The target is a DUF3168 domain-containing protein from Bacillales.

Target sequence: MARKTALWPLQVAIFQRLSNDATVTSLVSGVFDHVPSNQPFPYIRIGEPIKEPFTDKTSNGEEVSLVIHTWSDAMGKKQSYDIIEAAENALYGQPLSLSSGFSIVKMDEPRSQVFDDIDGKTNHGVIRVKFWIK

Starting minibinder sequence: GPEIFLLKARFNLARIREKLARGRSDTAAEYLLDAMMNYQDLKREAKASRGAEREEYARAVAEFREILLEGRRLLAEYRARQ

Here is the predicted structure of the unmutated complex.
């Protein structure tokens, strides 16, 4: 029996929410699934969602996680933290609507951090988000 | 010591290669991110190291960095061809 999944509906919803949020868009040059060559910093890249079944339930629901990445070349980490705060508020502060009849049962509180990228010059932010969807 | 970090990095790189060979770039990206987090821990331990261990940690940091660059390159190349 074919299983339906919310992976694409969720990715679209996150992309639209972040791309349409006034605070987020004021802080970044763009929000992307795939970042164009030569994209100016700062920007957000939405990682690919990963589906897991519910670990302790027999429901039809699915657990979906993904990482949202921020990239900045500002001195210090303030710009990265500002972008993370805006993105988290956009996603956690109000419900996302999903297409295809899916609904979000729950979203975990986002977990985030900022660190130096491999080159030692770029700030890399990560926001881990997890949704339970039916 | 620093050797465990290198073992973890090599494991993650092998998993990245395996997942990309199977078209699972989502999972490969997770192994790369896990390696990046382990790298932060290694750098922290390297800064705290003293005496003879300092040179061992320095070599481990350099080697770990090369593994990360390779993993990033593989993922970027895969995505560019999609």
């Amino acid at each position: 029996m074919a299983r339906k999944t919310a992976l694409w509906p969720l990715q679209v919803a996150i992309f639209q929410r972040l791309s349409n949020d006034a605070t987020v868009t004021s802080l970044v040059s763009g929000v992307f699934d795939h970042v164009p060559s030569n994209q100016p910093f700062p920007y957000i890249r939405i990682g690919e969602p990963i589906k897991e079944p519910f670990t302790d339930k027999t429901s039809n629901g699915e657990e979906v996680s993904l990482v949202i990445h921020t990239w900045s070349d500002a001195m210090g980490k303030k710009q990265s933290y500002d972008i993370i705060e805006a993105a988290e508020n956009a996603l956690y502060g109000q419900p996302l609507s999903l297409s295809s009849g899916f609904s979000i049962v729950k979203m975990d509180e986002p977990r985030s951090q900022v660190f130096d990228d491999i080159d030692g010059k770029t700030n890399h932010g990560v926001i881990r988000v997890k949704f339970w969807i039916k | 010591g620093p050797e465990i970090f290198l073992l973890k990095a090599r494991f993650n790189l092998a998993r990245i290669r395996e997942k990309l060979a199977r078209g699972r770039s989502d999972t490969a990206a997770e192994y790369l991110l896990d390696a990046m987090m382990n790298y932060q821990d290694l750098k922290r331990e390297a800064k705290a190291s003293r005496g003879a261990e300092r040179e061992e940690y320095a070599r481990a940091v350099a080697e770990f960095r090369e593994i990360l660059l390779e993993g990033r390159r593989l993922l970027a190349e895969y995505r560019a061809r999609q």

All structures and binding outcomes described here are computed predictions, and none has been measured.

With D26Y+E30I installed, the starting design, which serves as the first template, is predicted to become a poorer binder. In the template, both helix 2 residues rest against target I50, and E30 forms a salt bridge with target R128. The mutant cannot be placed reliably on the target. Loss of the charge pair or crowding by tyrosine could be responsible.

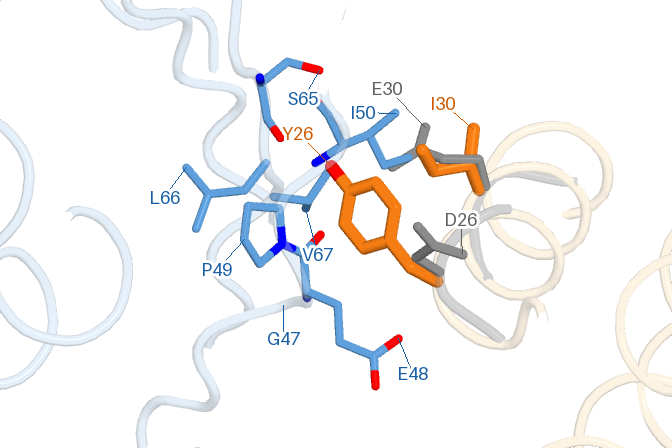
D26Y+E30I overlaid on the template pose near target E48, I50 and V67, with old side chains gray, new ones orange and target residues blue. Here and below, any dashes link polar atoms that lie close in one sampled model; the discussion ignores those that don't recur across predictions.

The model indicates that L33M weakens the interface. Binder L33, on helix 2, sits among the strand residues V67, F115, V126 and R128 of the target, whereas the mutant has no dependable binding mode. Methionine is also nonpolar, so this site appears to prefer a compact, branched side chain to a longer, flexible one.

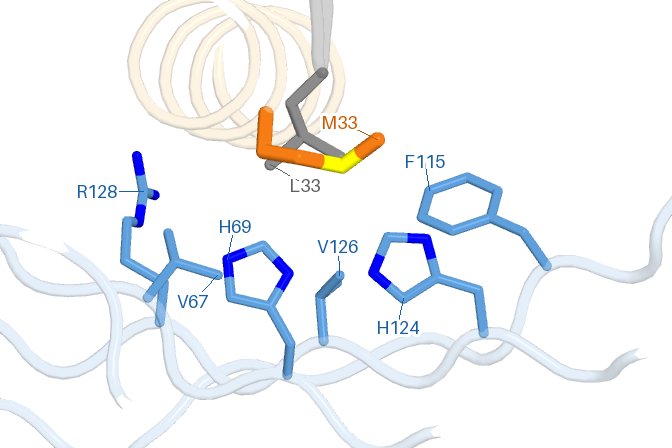
L33M among target V67, H69, F115, V126 and R128.

Once L33D+M36A is in the sequence, affinity is expected to be lower, and the bound position becomes uncertain. Aspartate brings a charge to the largely nonpolar site of binder L33, while alanine removes most of the side chain that meets target F115 and I118. Either could cost hydrophobic packing.

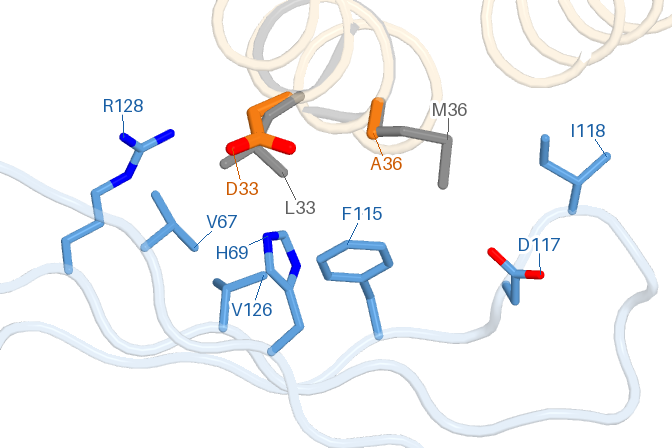
L33D+M36A overlaid on the template pose near target V67, F115, I118 and V126.

Introduced into the template, E30F+M37F+A76R produces a predicted loss in binding. It removes the acid paired with target R128, puts a rigid ring where methionine meets target Q113 and F115, and adds a charge at a helix 3 position with no stable target contact. No trustworthy complex emerges, so these effects cannot be separated.

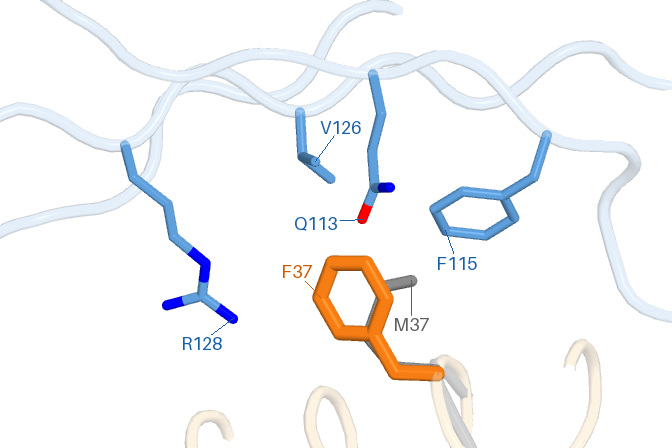
M37F overlaid on the template pose near target Q113, F115, V126 and R128.

After R72E, modelled binding deteriorates. Binder R72, on helix 3, forms a salt bridge with D117 and leans on I118, both in a target loop. The mutant's placement is unresolved, but replacing an attraction to target D117 with a repulsion is a likely cause. The starting design remains the template.

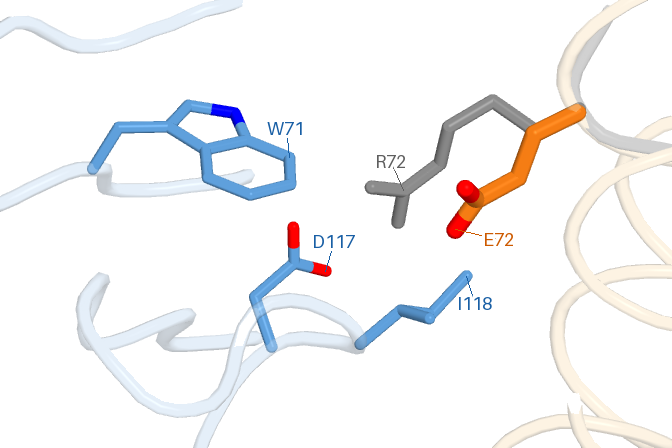
R72E overlaid on the template pose near target W71, D117 and I118.

With D26G installed, the design is predicted to be a far better binder. Aspartate lay against target I50, whereas glycine only grazes target E48, P49 and I50. Further along helix 2, M36 gains contact with target D117, and Q40 gains a hydrogen bond to the backbone of target D116. Removing bulk and negative charge near target E48 may let the whole helix seat better. This mutant becomes the template.

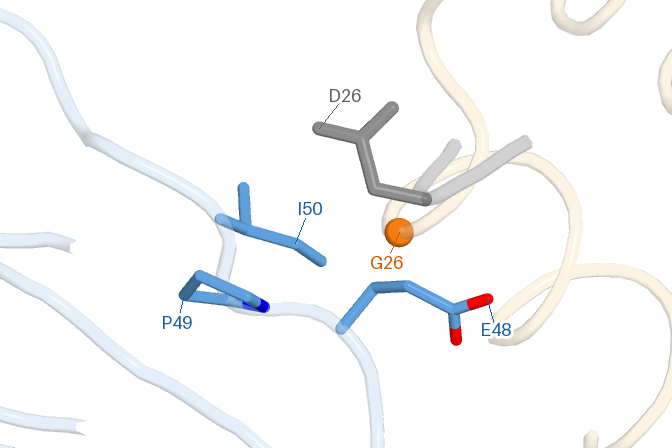
D26G beside target E48, P49 and I50.

According to the model, S25A+T27R+A29D strengthens the interface. Binder A25 now rests on target E48, which serine only brushed. Where threonine skimmed target I50, R27 lies against it, hydrogen-bonds to the backbone of target K51 and forms a salt bridge with target E52. Position 29, previously without a lasting contact, gains a hydrogen bond to target H69, although its acid is close to the like charge of target E48. The new interactions plausibly outweigh that repulsion, and all three mutations are carried forward.

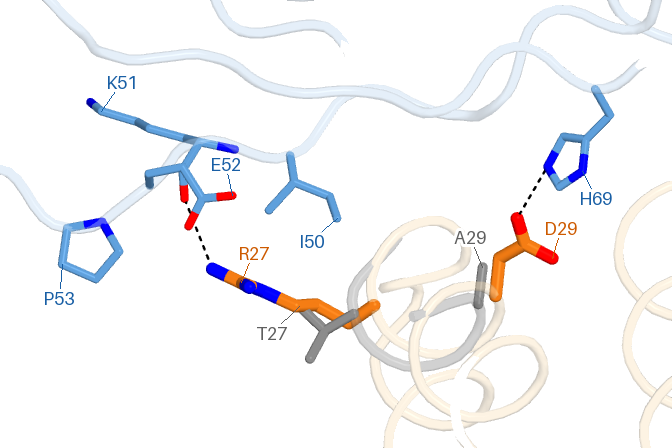
T27R+A29D with target I50, K51, E52 and H69.

Once L33I+Y39L is in the sequence, predicted affinity is essentially unchanged. Isoleucine meets target V67, H69 and V126, just as leucine does in the current template, consistent with either branched side chain fitting here. Binder position 39 loses a marginal contact with target I118, while binder M36 picks up target H124. The template is kept.

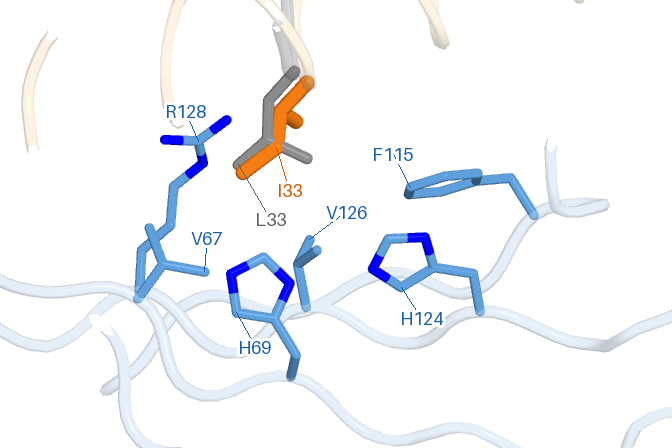
L33I among target V67, H69, H124 and V126.

Placed in the template, R72F produces a large loss in computed binding. Phenylalanine preserves the contact with target I118 but cannot form the salt bridge to target D117, and a new bridge between binder D29 and target R45 does not compensate. Together with R72E, this suggests that position 72 needs its positive charge as well as its packing.

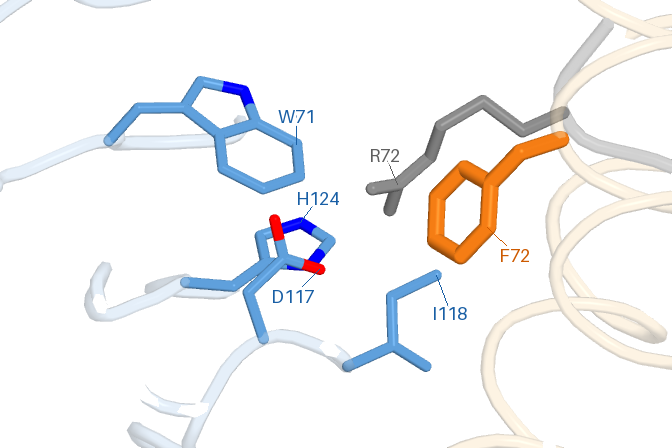
R72F beside target W71, D117, I118 and H124.

After R27F+M36G+R65N, predicted binding deteriorates sharply, and the binder adopts a different pose. Position 27 trades its interactions with target I50, K51 and E52 for contact with target E48. Glycine at 36 gives up target F115, D117 and I118, and asparagine at 65 no longer holds target I118. Losing anchors at both ends of the interface probably explains the shift, though no single mutation can be blamed.

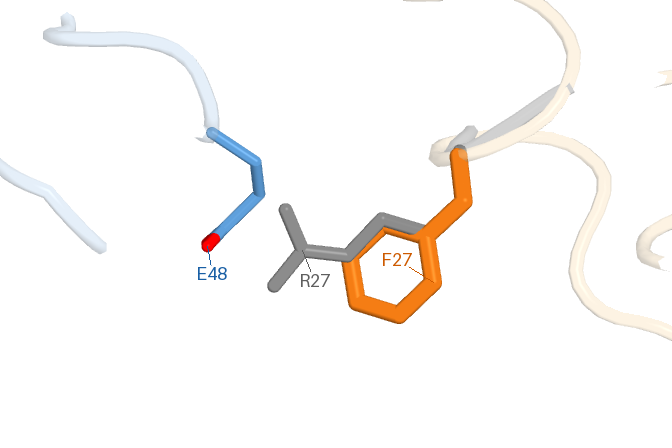
R27F near target E48, with the template overlaid on the mutant's pose.

With M36I+M37L+Y39L+K43V installed, the design is expected to be a better binder. Binder I36 keeps target F115 and I118 but releases D117, and binder L37 keeps target F115 but releases Q113. Leucine at 39 now settles against target I118, which tyrosine only grazed, while valine at 43 drops a faint contact with target D116. Branched nonpolar side chains may fit more snugly around target F115 and I118. Y39L made no such contact alongside L33I, so its role seems to depend on its neighbours. All four mutations enter the template.

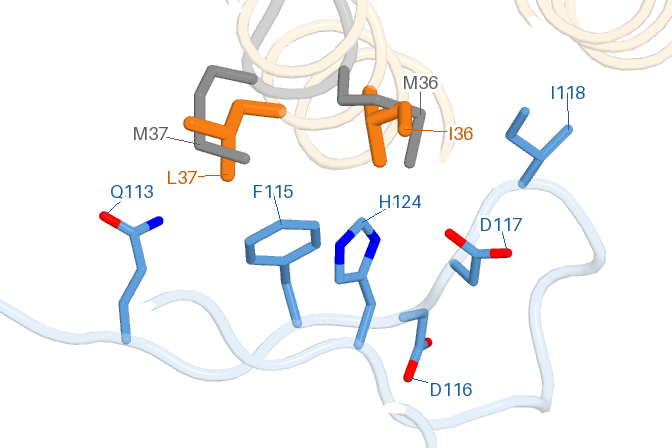
M36I+M37L with target Q113, F115, D117 and I118.

The model finds that R27V leaves the interface about as strong as before. Valine retains the contact with target I50 and loses the salt bridge to target E52. That bridge therefore appears to add little, perhaps because water competes for the charges. The template keeps R27.

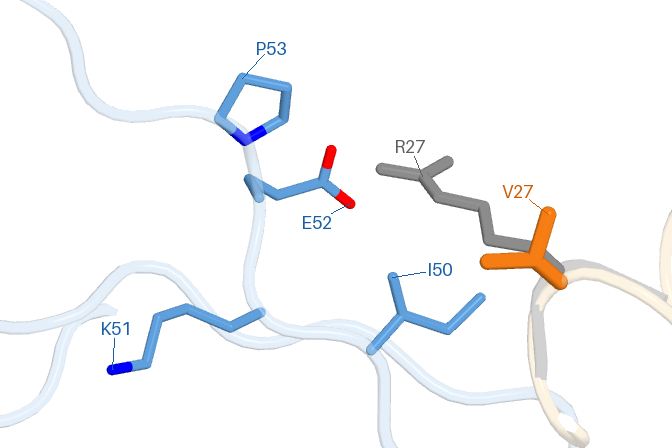
R27V beside target I50, K51, E52 and P53.

Once I36M+L39Q+L68H+R72Y is in the sequence, affinity is predicted to be much lower, with no reliable bound arrangement. All four template residues touch target I118. The mutant makes two of them polar and also removes the arginine paired with target D117. R72F has already shown that losing this arginine can be costly, and a less hydrophobic surround for target I118 may add to the damage.

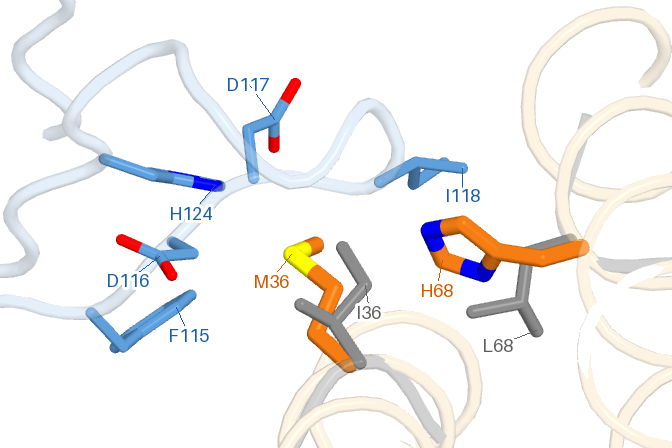
I36M+L68H overlaid on the template pose near target F115, D117 and I118.

Introduced into the template, L33I+Q40N produces a gain in modelled binding. Position 33 keeps target V67, H69 and V126. The shorter amide at 40 preserves the hydrogen bond to the backbone of target D116 and now also nestles against that residue, while binder I36 gains contact with target D117. The new contacts suggest a closer fit to the loop through N40, but Q40N is not tested alone. Both mutations are carried forward.

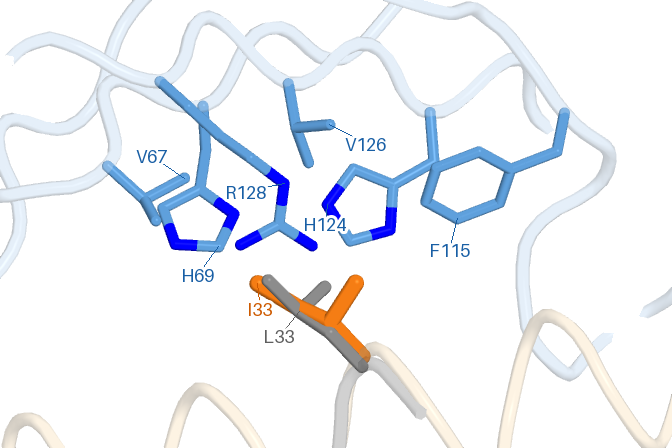
L33I with target V67, H69, F115 and V126.

After A25K+G26H+R27L+R79Y, computed binding declines. Binder K25 adds a salt bridge to target E48 and H26 presses on target I50, but L27 loses the contacts with target I50 and E52. On helix 3, R79 had paired with target E48 while lying against the like-charged target R45, and tyrosine only skims target H34 and E48. Binder D29 also loses its hydrogen bond to target H69, along with its proximity to E48, and binder I33 loses target V67. Bulk at position 26 may lift helix 2 away, although the other mutations could contribute.

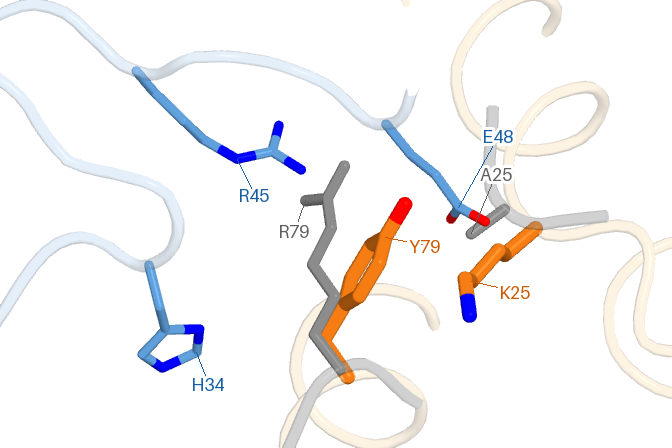
A25K+R79Y near target H34, R45 and E48.

With D29A+E30Q+I36M+V43K installed, the design is predicted to be a far poorer binder. Alanine at 29 cannot hydrogen-bond to target H69, and Q30 exchanges the salt bridge with target R128 for contact with target I50. At the target loop, position 36 loses D117, binder L39 loses I118, and K43 makes only glancing contacts. Binder D34 now pairs with target R128 and binder I33 reaches target F115, but these gains apparently cannot offset the combined polar and packing losses.

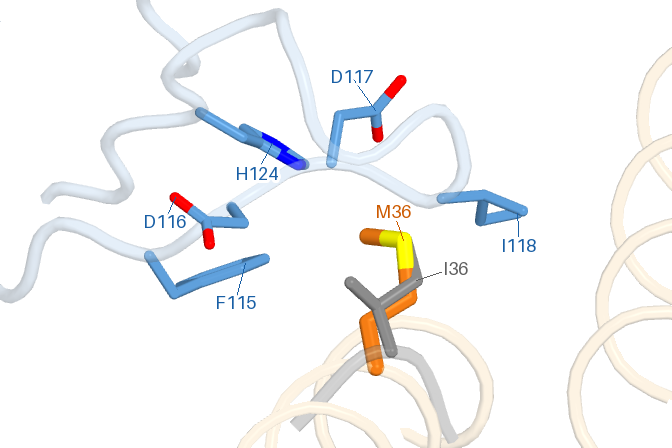
I36M beside target F115, D116, D117 and I118.

The model indicates that L69D greatly weakens the interface. Binder L69, on helix 3, lies against target I118, and the mutant has no well-defined position on the target. Burying a carboxylate against a hydrocarbon side chain is costly, and the acidic residues of that target loop may repel it as well.

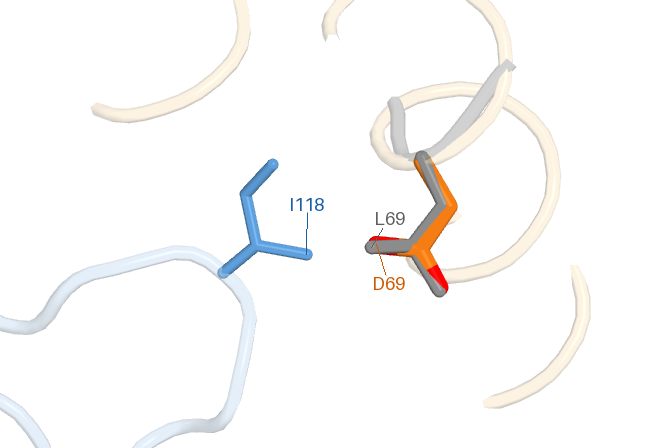
L69D overlaid on the template pose beside target I118.

Once R27Q is in the sequence, expected affinity stays about the same. Like valine, glutamine maintains contact with target I50 without the salt bridge to target E52, supporting the inference that this charge pair is dispensable. The template is again retained.

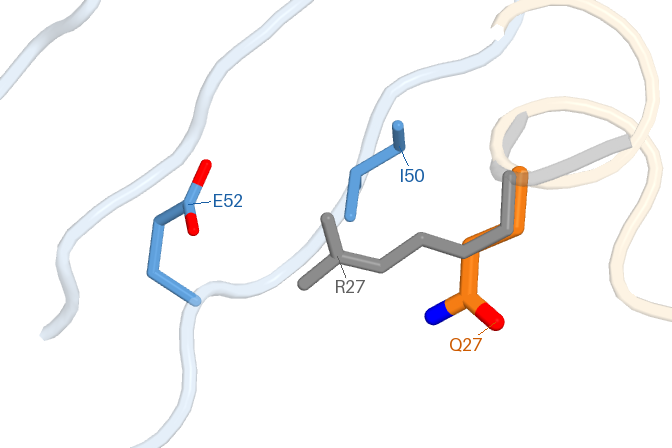
R27Q beside target I50 and E52.

The best design overall is the template reached with L33I+Q40N. It carries S25A+D26G+T27R+A29D+L33I+M36I+M37L+Y39L+Q40N+K43V, has a confidently modelled interface and is predicted to bind far better than the starting design.

Final sequence: GPEIFLLKARFNLARIREKLARGRAGRADEYLIDAILNLNDLVREAKASRGAEREEYARAVAEFREILLEGRRLLAEYRARQ

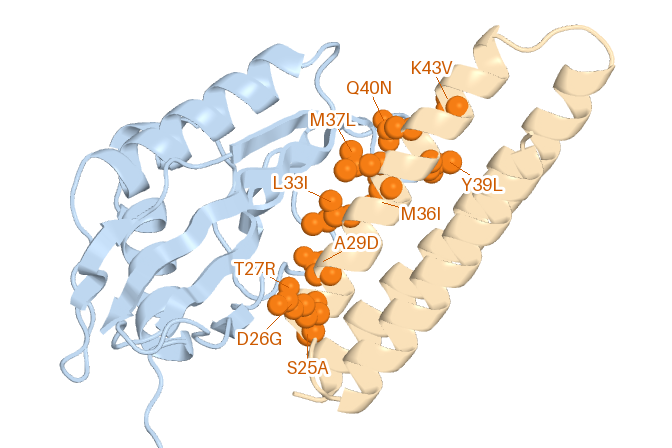
The whole final complex, with the target pale blue, the binder pale orange and side chains that differ from the start as orange spheres.

The predictions favor a binder that lays helix 2 across the target's strands and encloses target I118 between helices 2 and 3. Branched nonpolar side chains suit this core: isoleucine or leucine at binder position 33 against target V67, H69 and V126, binder I36 and L37 on target F115, and binder I36, L39, L68 and L69 around target I118. At the same target loop, they favor binder R72 paired with D117, and the best design also has N40 and R65 hydrogen-bonded to the backbones of target D116 and I118, respectively.

At the other end of the interface, glycine is favored at binder position 26, while position 27 accepts arginine, valine or glutamine, each touching target I50. The links from binder D29, E30 and R79 to target H69, R128 and E48, respectively, appear worth keeping, although the evidence comes only from combined mutations. The predictions argue most directly against methionine at binder position 33, an acid at 69 and loss of the positive charge at 72, and more tentatively against large side chains at 26 and small or polar ones in the nonpolar core.